Interviewer: Which surface does the binder cover? The target is NADH-quinone oxidoreductase subunit C from Bacteroidota.

Target sequence: MITNDIVLLLKTKFTEHVIVQVDENASPKAIVIEAANLLDVCKELHANEKTYFDMLSCITGLDNGPEAGTMEVVYNLYSIPYEISLMIRVVISRKDPEVSSVTEVWKTADWLEREIYDMFGIWFTGHPDMRRILMPADWEGYPLRKDYQQQEYYRGIKVEY

Starting design, an 88-residue minibinder: DDDDDDDDDDEIIFDLLIELAYSKIKSFSYILERSDDPEQAERMFEVYLRILDSLAKRFDDPEIYEHIMRARDMLIELWDEAIRRRHH

Predicted complex (target, then binder):
Amino acid sequence: MITNDIVLLLKTKFTEHVIVQVDENASPKAIVIEAANLLDVCKELHANEKTYFDMLSCITGLDNGPEAGTMEVVYNLYSIPYEISLMIRVVISRKDPEVSSVTEVWKTADWLEREIYDMFGIWFTGHPDMRRILMPADWEGYPLRKDYQQQEYYRGIKVEY
Amino acid sequence: DDDDDDDDDDEIIFDLLIELAYSKIKSFSYILERSDDPEQAERMFEVYLRILDSLAKRFDDPEIYEHIMRARDMLIELWDEAIRRRHH
């Protein structure tokens, strides 16, 4: 019920096409939205009096692999006033993986987005300081991509740097 | 480059570190529910452990270290439970 109300709100505020899919089997419940609308949807969910999603607790990257040709970014949102959770998912092209930064909505996105960039190579447009945070700046490749080639001791033993 | 940034930024940086560390637990839990690729799940576990270890090394602060080690224990617990669920 709560998720259906959010879906209706977003379809009314934007267009029916903003909602790509509702994943009713996910926990918390998830909606897949058009990637181009991510920032505006996040701004609406943050500010709207009926949702007040004031907290972003987590960003998760997924690589669906070179054959599927897509990656996903998942945002865990929480409304402290209403005590509700929501996942927002966007699907993006793996070839030029890019999505708008949400750092202007939630400050916690700053390092969360840098970690996703570091691991997957997804660029967050508008991020104030997009650079690697865990791997060395000159590290080649993105360790969580499905086709990442482990060239040396992958298990964390003996990394070049 | 503001003088006020030094004091406030240090506390904000510590809060962001702690939030990043605990966020990896949520990310991994989601991946375990969703992933049908056990090799990918194992790689993500190893990378997230490495993230937590890297954060602990960079910031030699007892409070940050304590939070990172708690997050690390939680991550290992999630992985151990996932392995137990996979036996048939």

Designer: Two binder helices lie across target strands bearing Cys58, Thr60 and Leu62, a helical patch with Trp111 and Glu115, and loops carrying Leu134 and Leu144. All structures and binding outcomes here are computed, and none has been checked by experiment. Each step is compared with the reference, the best design so far.

Interviewer: What does S23N do in the binder's first helix?

Designer: It gives a predicted gain and becomes the reference. Ser23 rests against target Cys58, whereas Asn23 only grazes that residue, Ser57, Trp111 and Leu112. The pose shifts and binder Tyr48 reaches target Leu144, so the benefit may come from repositioning.

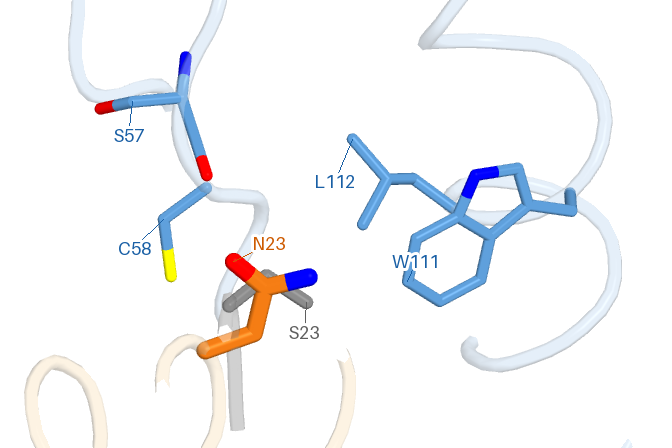
S23N beside target Ser57, Cys58, Trp111 and Leu112, with the old side chain gray, the new one orange and target residues blue. In every panel, a dashed line is a polar contact in that particular model; the text goes by what most predictions agree on, which may be fewer bonds.

Interviewer: And D9W with I13T, earlier in that helix?

Designer: Predicted binding is much weaker. Asp9 gives up a salt bridge to target Arg131, and Ile13 a faint contact with Ile133; neither replacement finds a steady partner. The binder moves, and its Tyr48 leaves target Glu115. The two mutations' effects cannot be separated.

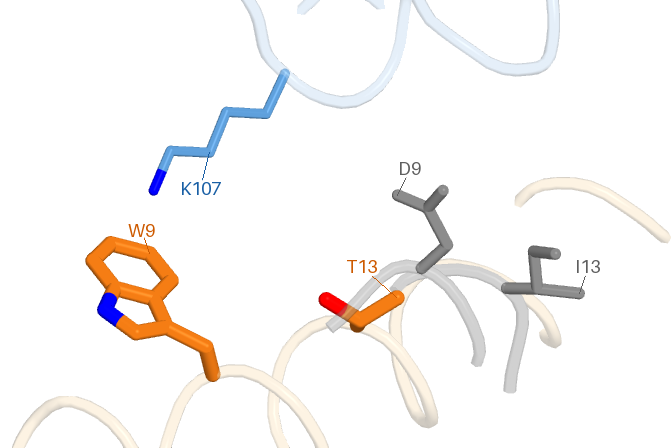
D9W and I13T near target Lys107, with the old binder laid onto the new pose.

Interviewer: What about E19F with Y48A, one in each helix?

Designer: That is a large predicted loss, with no reliable placement of the binder. In the reference, Glu19 lies against target Trp111, while Tyr48 hydrogen-bonds to Glu115 and contacts Met119, Leu134 and Leu144. Alanine could hardly fill that space, though Phe19 may also contribute.

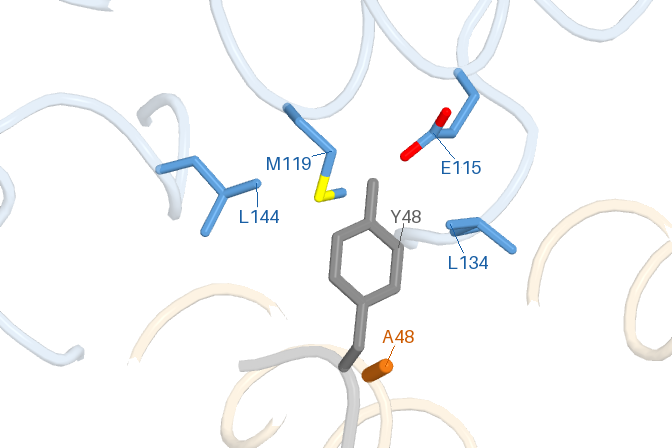
Y48A with target Glu115, Met119, Leu134 and Leu144.

Interviewer: How does E33Q fare, late in the first helix?

Designer: The design is predicted to bind more tightly and becomes the reference. Glu33 only brushes target Ser27. Gln33 hydrogen-bonds to that residue's backbone and sits against Ala26. A neutral amide can donate a hydrogen bond where a carboxylate cannot, which may explain the preference.

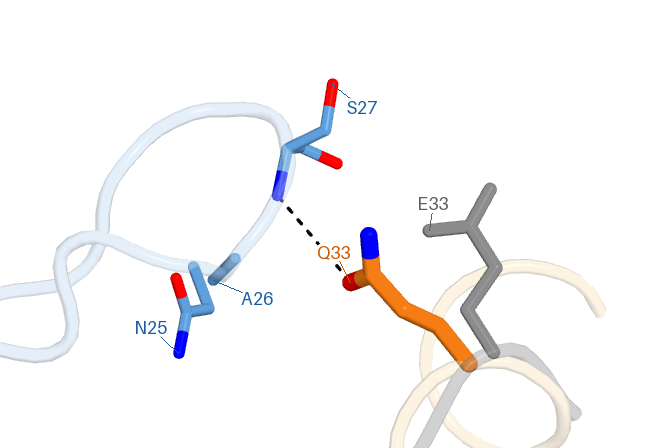
E33Q beside target Asn25, Ala26 and Ser27.

Interviewer: What happens with S27L and M44F?

Designer: They are predicted to weaken binding. Binder Ser27 hydrogen-bonds to target Thr60; leucine touches Thr60 and Cys58 but cannot make that bond. Phe44 keeps methionine's contact with target Leu144 and adds Leu62 and Phe120. However, binder Lys26, Ile31 and Tyr48 lose contacts, so the added bulk may disturb the surrounding fit.

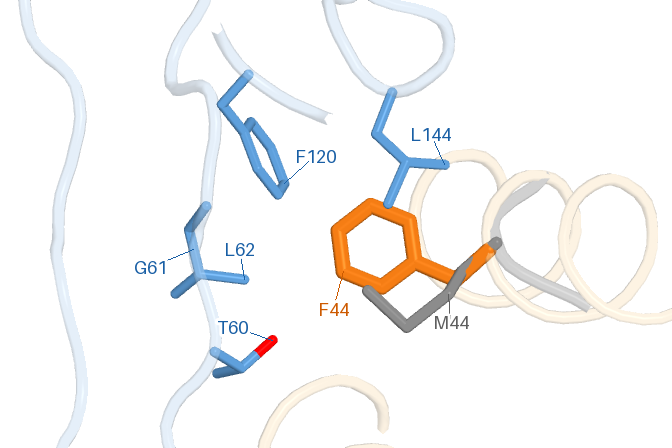
M44F among target Thr60, Leu62, Phe120 and Leu144.

Interviewer: And L16D together with Y48F?

Designer: Predicted binding falls sharply. Leu16 lies against target Trp111, which Asp16 scarcely reaches. The pose shifts, and Phe48 holds none of tyrosine's contacts. A charge beside an aromatic surface is a plausible cost, but this pair cannot establish that.

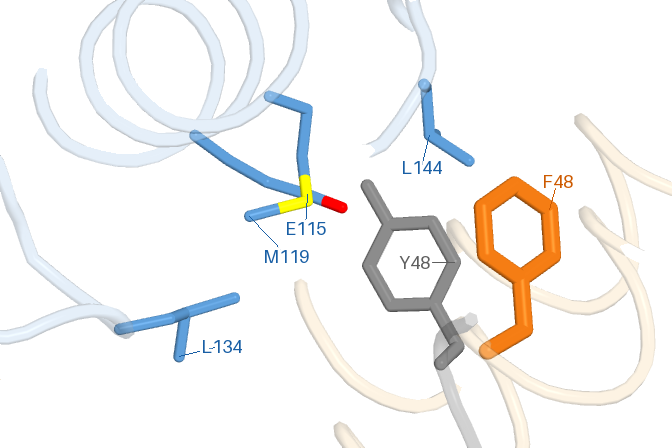
Y48F with target Glu115, Met119, Leu134 and Leu144.

Interviewer: What comes of K26G with Y30T, facing the target's strands?

Designer: A large predicted loss. Glycine drops Lys26's hydrogen bond to target Ser57 and most of its contact with Cys58. Thr30 touches Thr60, abandoning tyrosine's contacts with Val74 and Met87 and its hydrogen bond to Arg89. The pose changes too. Both replacements are smaller and less favorable in helices, and either could matter.

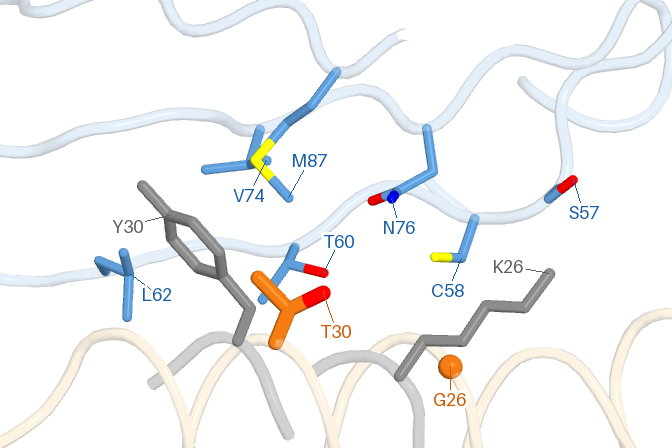
K26G and Y30T facing target Ser57, Cys58, Thr60, Val74 and Met87.

Interviewer: What does L16M do?

Designer: Predicted binding is about the same, so the reference stays. Methionine keeps leucine's contact with target Trp111 and extends to Ile133 and Leu134, while binder Tyr48 loses target Leu144. The site seems to accept another hydrophobic side chain without rewarding its extra reach.

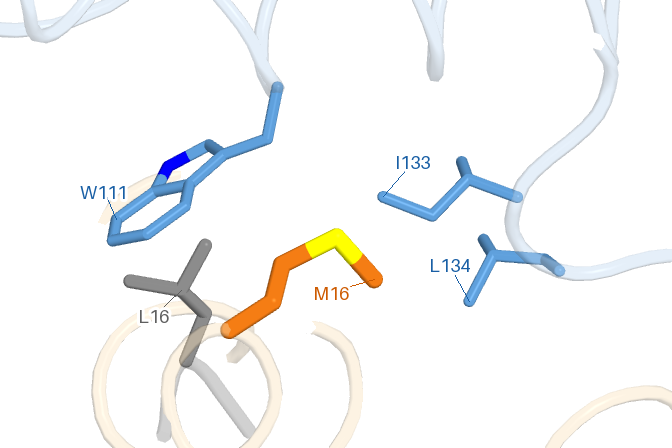
L16M beside target Trp111, Ile133 and Leu134.

Interviewer: How about K26L with Y48P?

Designer: The pair is predicted to bind much more weakly, and its position on the target is uncertain. Leucine cannot reproduce Lys26's hydrogen bond to target Ser57. Proline removes the ring that meets target Glu115 and Leu134, and probably distorts the second helix.

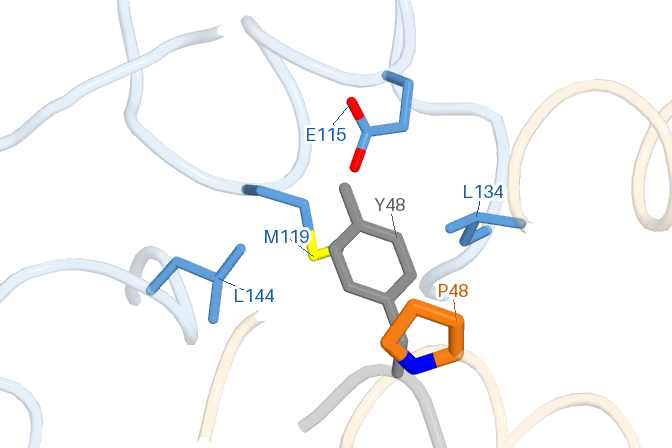
Y48P with target Glu115, Met119, Leu134 and Leu144.

Interviewer: And D9F with E19N?

Designer: There is no clear change in predicted binding, and neither is kept. Asp9's salt bridges to target Arg114 and Arg131 disappear, as does Glu19's contact with Trp111, and the new residues make no steady contacts. Those interactions appear dispensable, so the missing salt bridge alone is unlikely to explain the result for D9W with I13T.

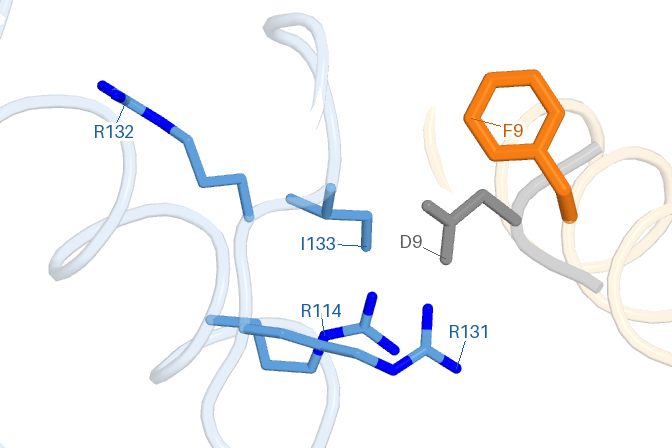
D9F near target Arg114, Arg131, Arg132 and Ile133.

Interviewer: What about Y48F with K57R, both in the second helix?

Designer: Predicted binding holds level, leaving the reference in place. Phe48 loses the hydrogen bond but still lies against target Glu115 and Leu134. Binder residue 57 has no steady target contact as lysine or arginine. The tyrosine hydroxyl therefore seems optional, which points to Asp16, alone or in combination, in the earlier loss with Y48F.

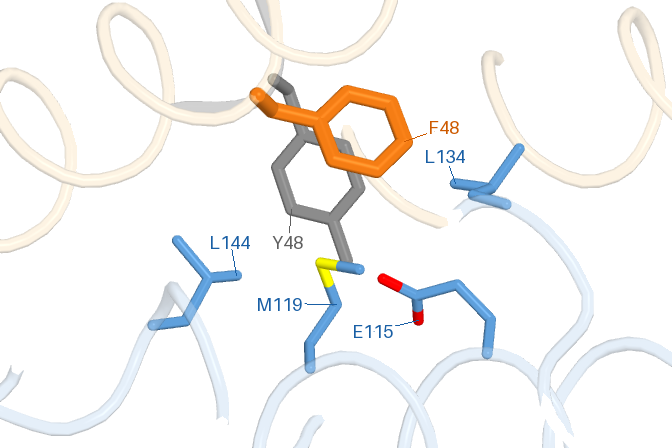
Y48F facing target Glu115, Met119, Leu134 and Leu144.

Interviewer: What does I51F do, a helical turn beyond Tyr48?

Designer: It brings a large predicted loss, and no trustworthy binding arrangement emerges. Ile51 nestles against target Met119 and Met135. A rigid aromatic ring may be too large for that space, although there are no dependable new contacts to confirm it.

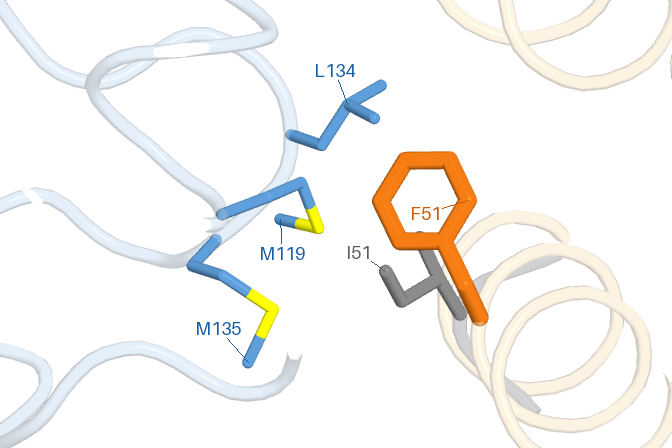
I51F near target Met119, Leu134 and Met135, with the variant laid onto the earlier design's pose.

Interviewer: And E19K with L55S?

Designer: The design is predicted to bind about as well as the reference, which stays. Lys19 lets go of target Trp111, and Ser55 loses leucine's marginal contact with Leu134. Tolerance of a charge reversal suggests that position 19 contributes little.

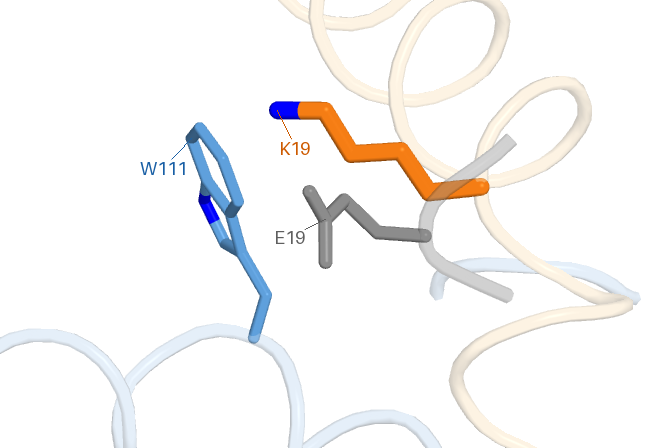
E19K beside target Trp111.

Interviewer: How does Y30W fare?

Designer: Predicted binding is weaker. Tryptophan retains target Val74 and Met87 but lacks tyrosine's hydrogen bond to Arg89. Nearby, binder Gln33 loses its backbone bond to target Ser27, and binder Arg34 its salt bridge to target Glu72. The larger ring may unsettle these neighbors.

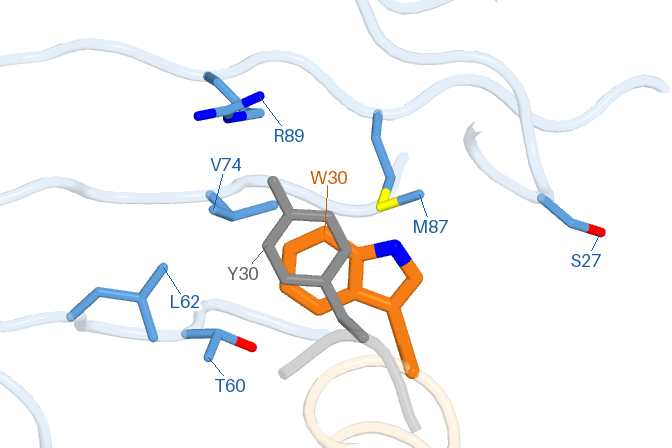
Y30W among target Thr60, Leu62, Val74, Met87 and Arg89.

Interviewer: What happens with I51S?

Designer: Predicted binding is essentially unchanged, and serine is not kept. It gives up target Met119 and Met135 and only skims Leu134. The pose adjusts, with binder Asn23 bonding to the backbone of target Ile59, perhaps in compensation. Position 51 seems to tolerate lost bulk better than added bulk.

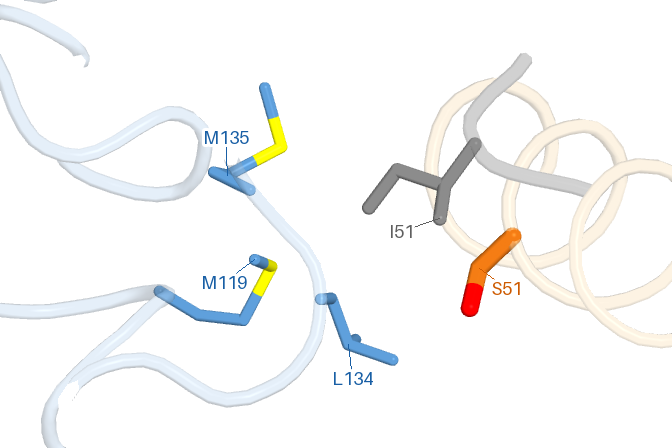
I51S with target Met119, Leu134 and Met135.

Interviewer: And L16I with R50W?

Designer: Together they give a predicted gain and form the new reference. Ile16 keeps target Trp111 and adds Ile133. Arg50 hydrogen-bonds to target Gln150 and touches Tyr161; Trp50 instead lies against Met135, Trp139 and Val159 and bonds to the backbone of Glu160. Tryptophan's broad ring and hydrogen-bond donor plausibly suit this hydrophobic patch, but neither mutation is tested alone.

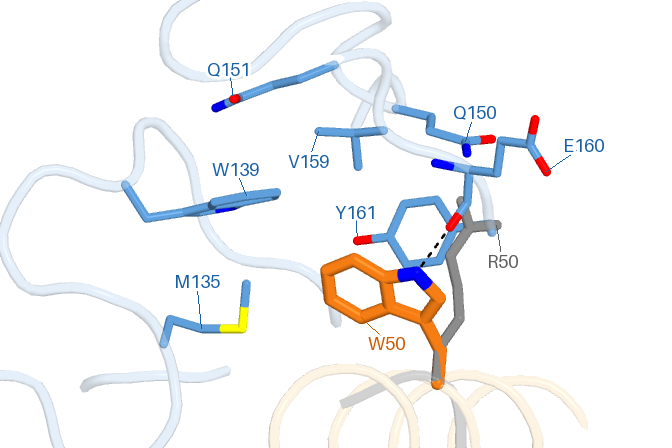
R50W among target Met135, Trp139, Gln150, Val159, Glu160 and Tyr161.

Interviewer: What does Y30L do?

Designer: It makes little difference to predicted binding, so tyrosine stays. Leucine keeps target Val74 and Met87, trades Leu62 for Thr60 and loses the bond to Arg89. That bond seems unnecessary here, which makes size the likelier trouble with Trp30.

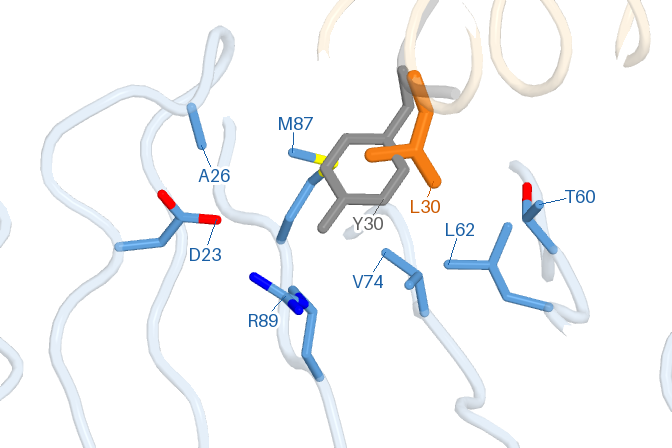
Y30L facing target Thr60, Leu62, Val74, Met87 and Arg89.

Interviewer: And S27N?

Designer: Predicted binding is far weaker. Asparagine preserves binder Ser27's hydrogen bond to target Thr60 and adds one to Asn76. Yet further along the helix, Ile16, Glu19 and Leu20 lose contacts with target Ile133, Trp111 and Leu134, respectively. The local bonds don't explain the loss; a larger residue may nudge the helix out of place, which would also fit the Leu27 result.

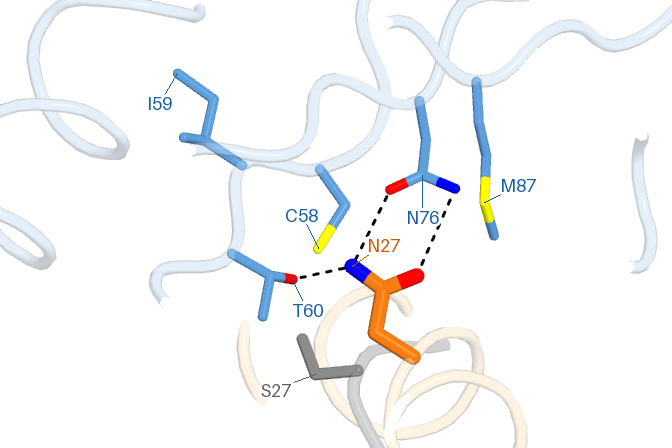
S27N beside target Cys58, Ile59, Thr60, Asn76 and Met87.

Interviewer: Which design is best overall?

Designer: The one carrying L16I, S23N, E33Q and R50W. It is predicted to bind much more tightly than the start, with a confidently modelled interface.

Final sequence: DDDDDDDDDDEIIFDILIELAYNKIKSFSYILQRSDDPEQAERMFEVYLWILDSLAKRFDDPEIYEHIMRARDMLIELWDEAIRRRHH

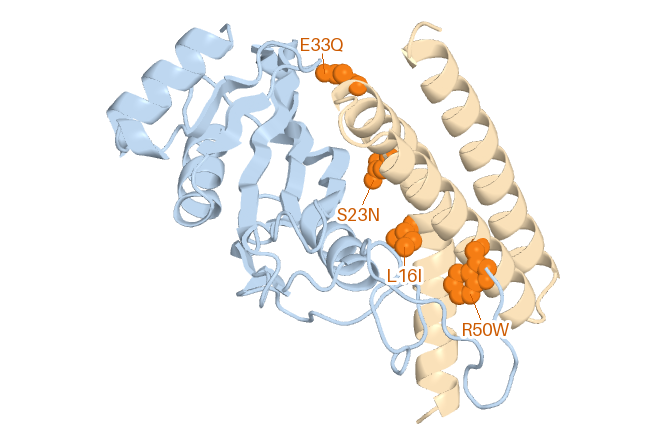
The final complex, with the target pale blue, the binder pale orange and side chains that differ from the start as orange spheres.

Interviewer: What does this target want from a binder?

Designer: Along the first helix, the predictions favor hydrophobic residues at 16 and 20 against target Trp111, and a small serine at 27 against Thr60. They favor tyrosine or leucine at 30 over target Val74 and Met87, and glutamine at 33 to bond with the loop backbone. Asparagine is preferred to serine at 23, perhaps indirectly. Binder Lys24, Arg34 and Asp37 retain salt bridges to target Glu115, Glu72 and Lys146, though their importance is untested.

In the second helix, the predictions favor an aromatic ring at 48 against target Glu115 and Leu134, and a residue no bulkier than isoleucine at 51. Tryptophan at 50, alongside Ile16, suits the patch around target Trp139. Binder positions 9, 19 and 55 look permissive.

The predictions argue against enlarging Ser27, tryptophan at 30 and phenylalanine at 51. With less certainty, since the mutations come in pairs, they also disfavor aspartate at 16, shrinking 26 and 30 together, and alanine or proline at 48.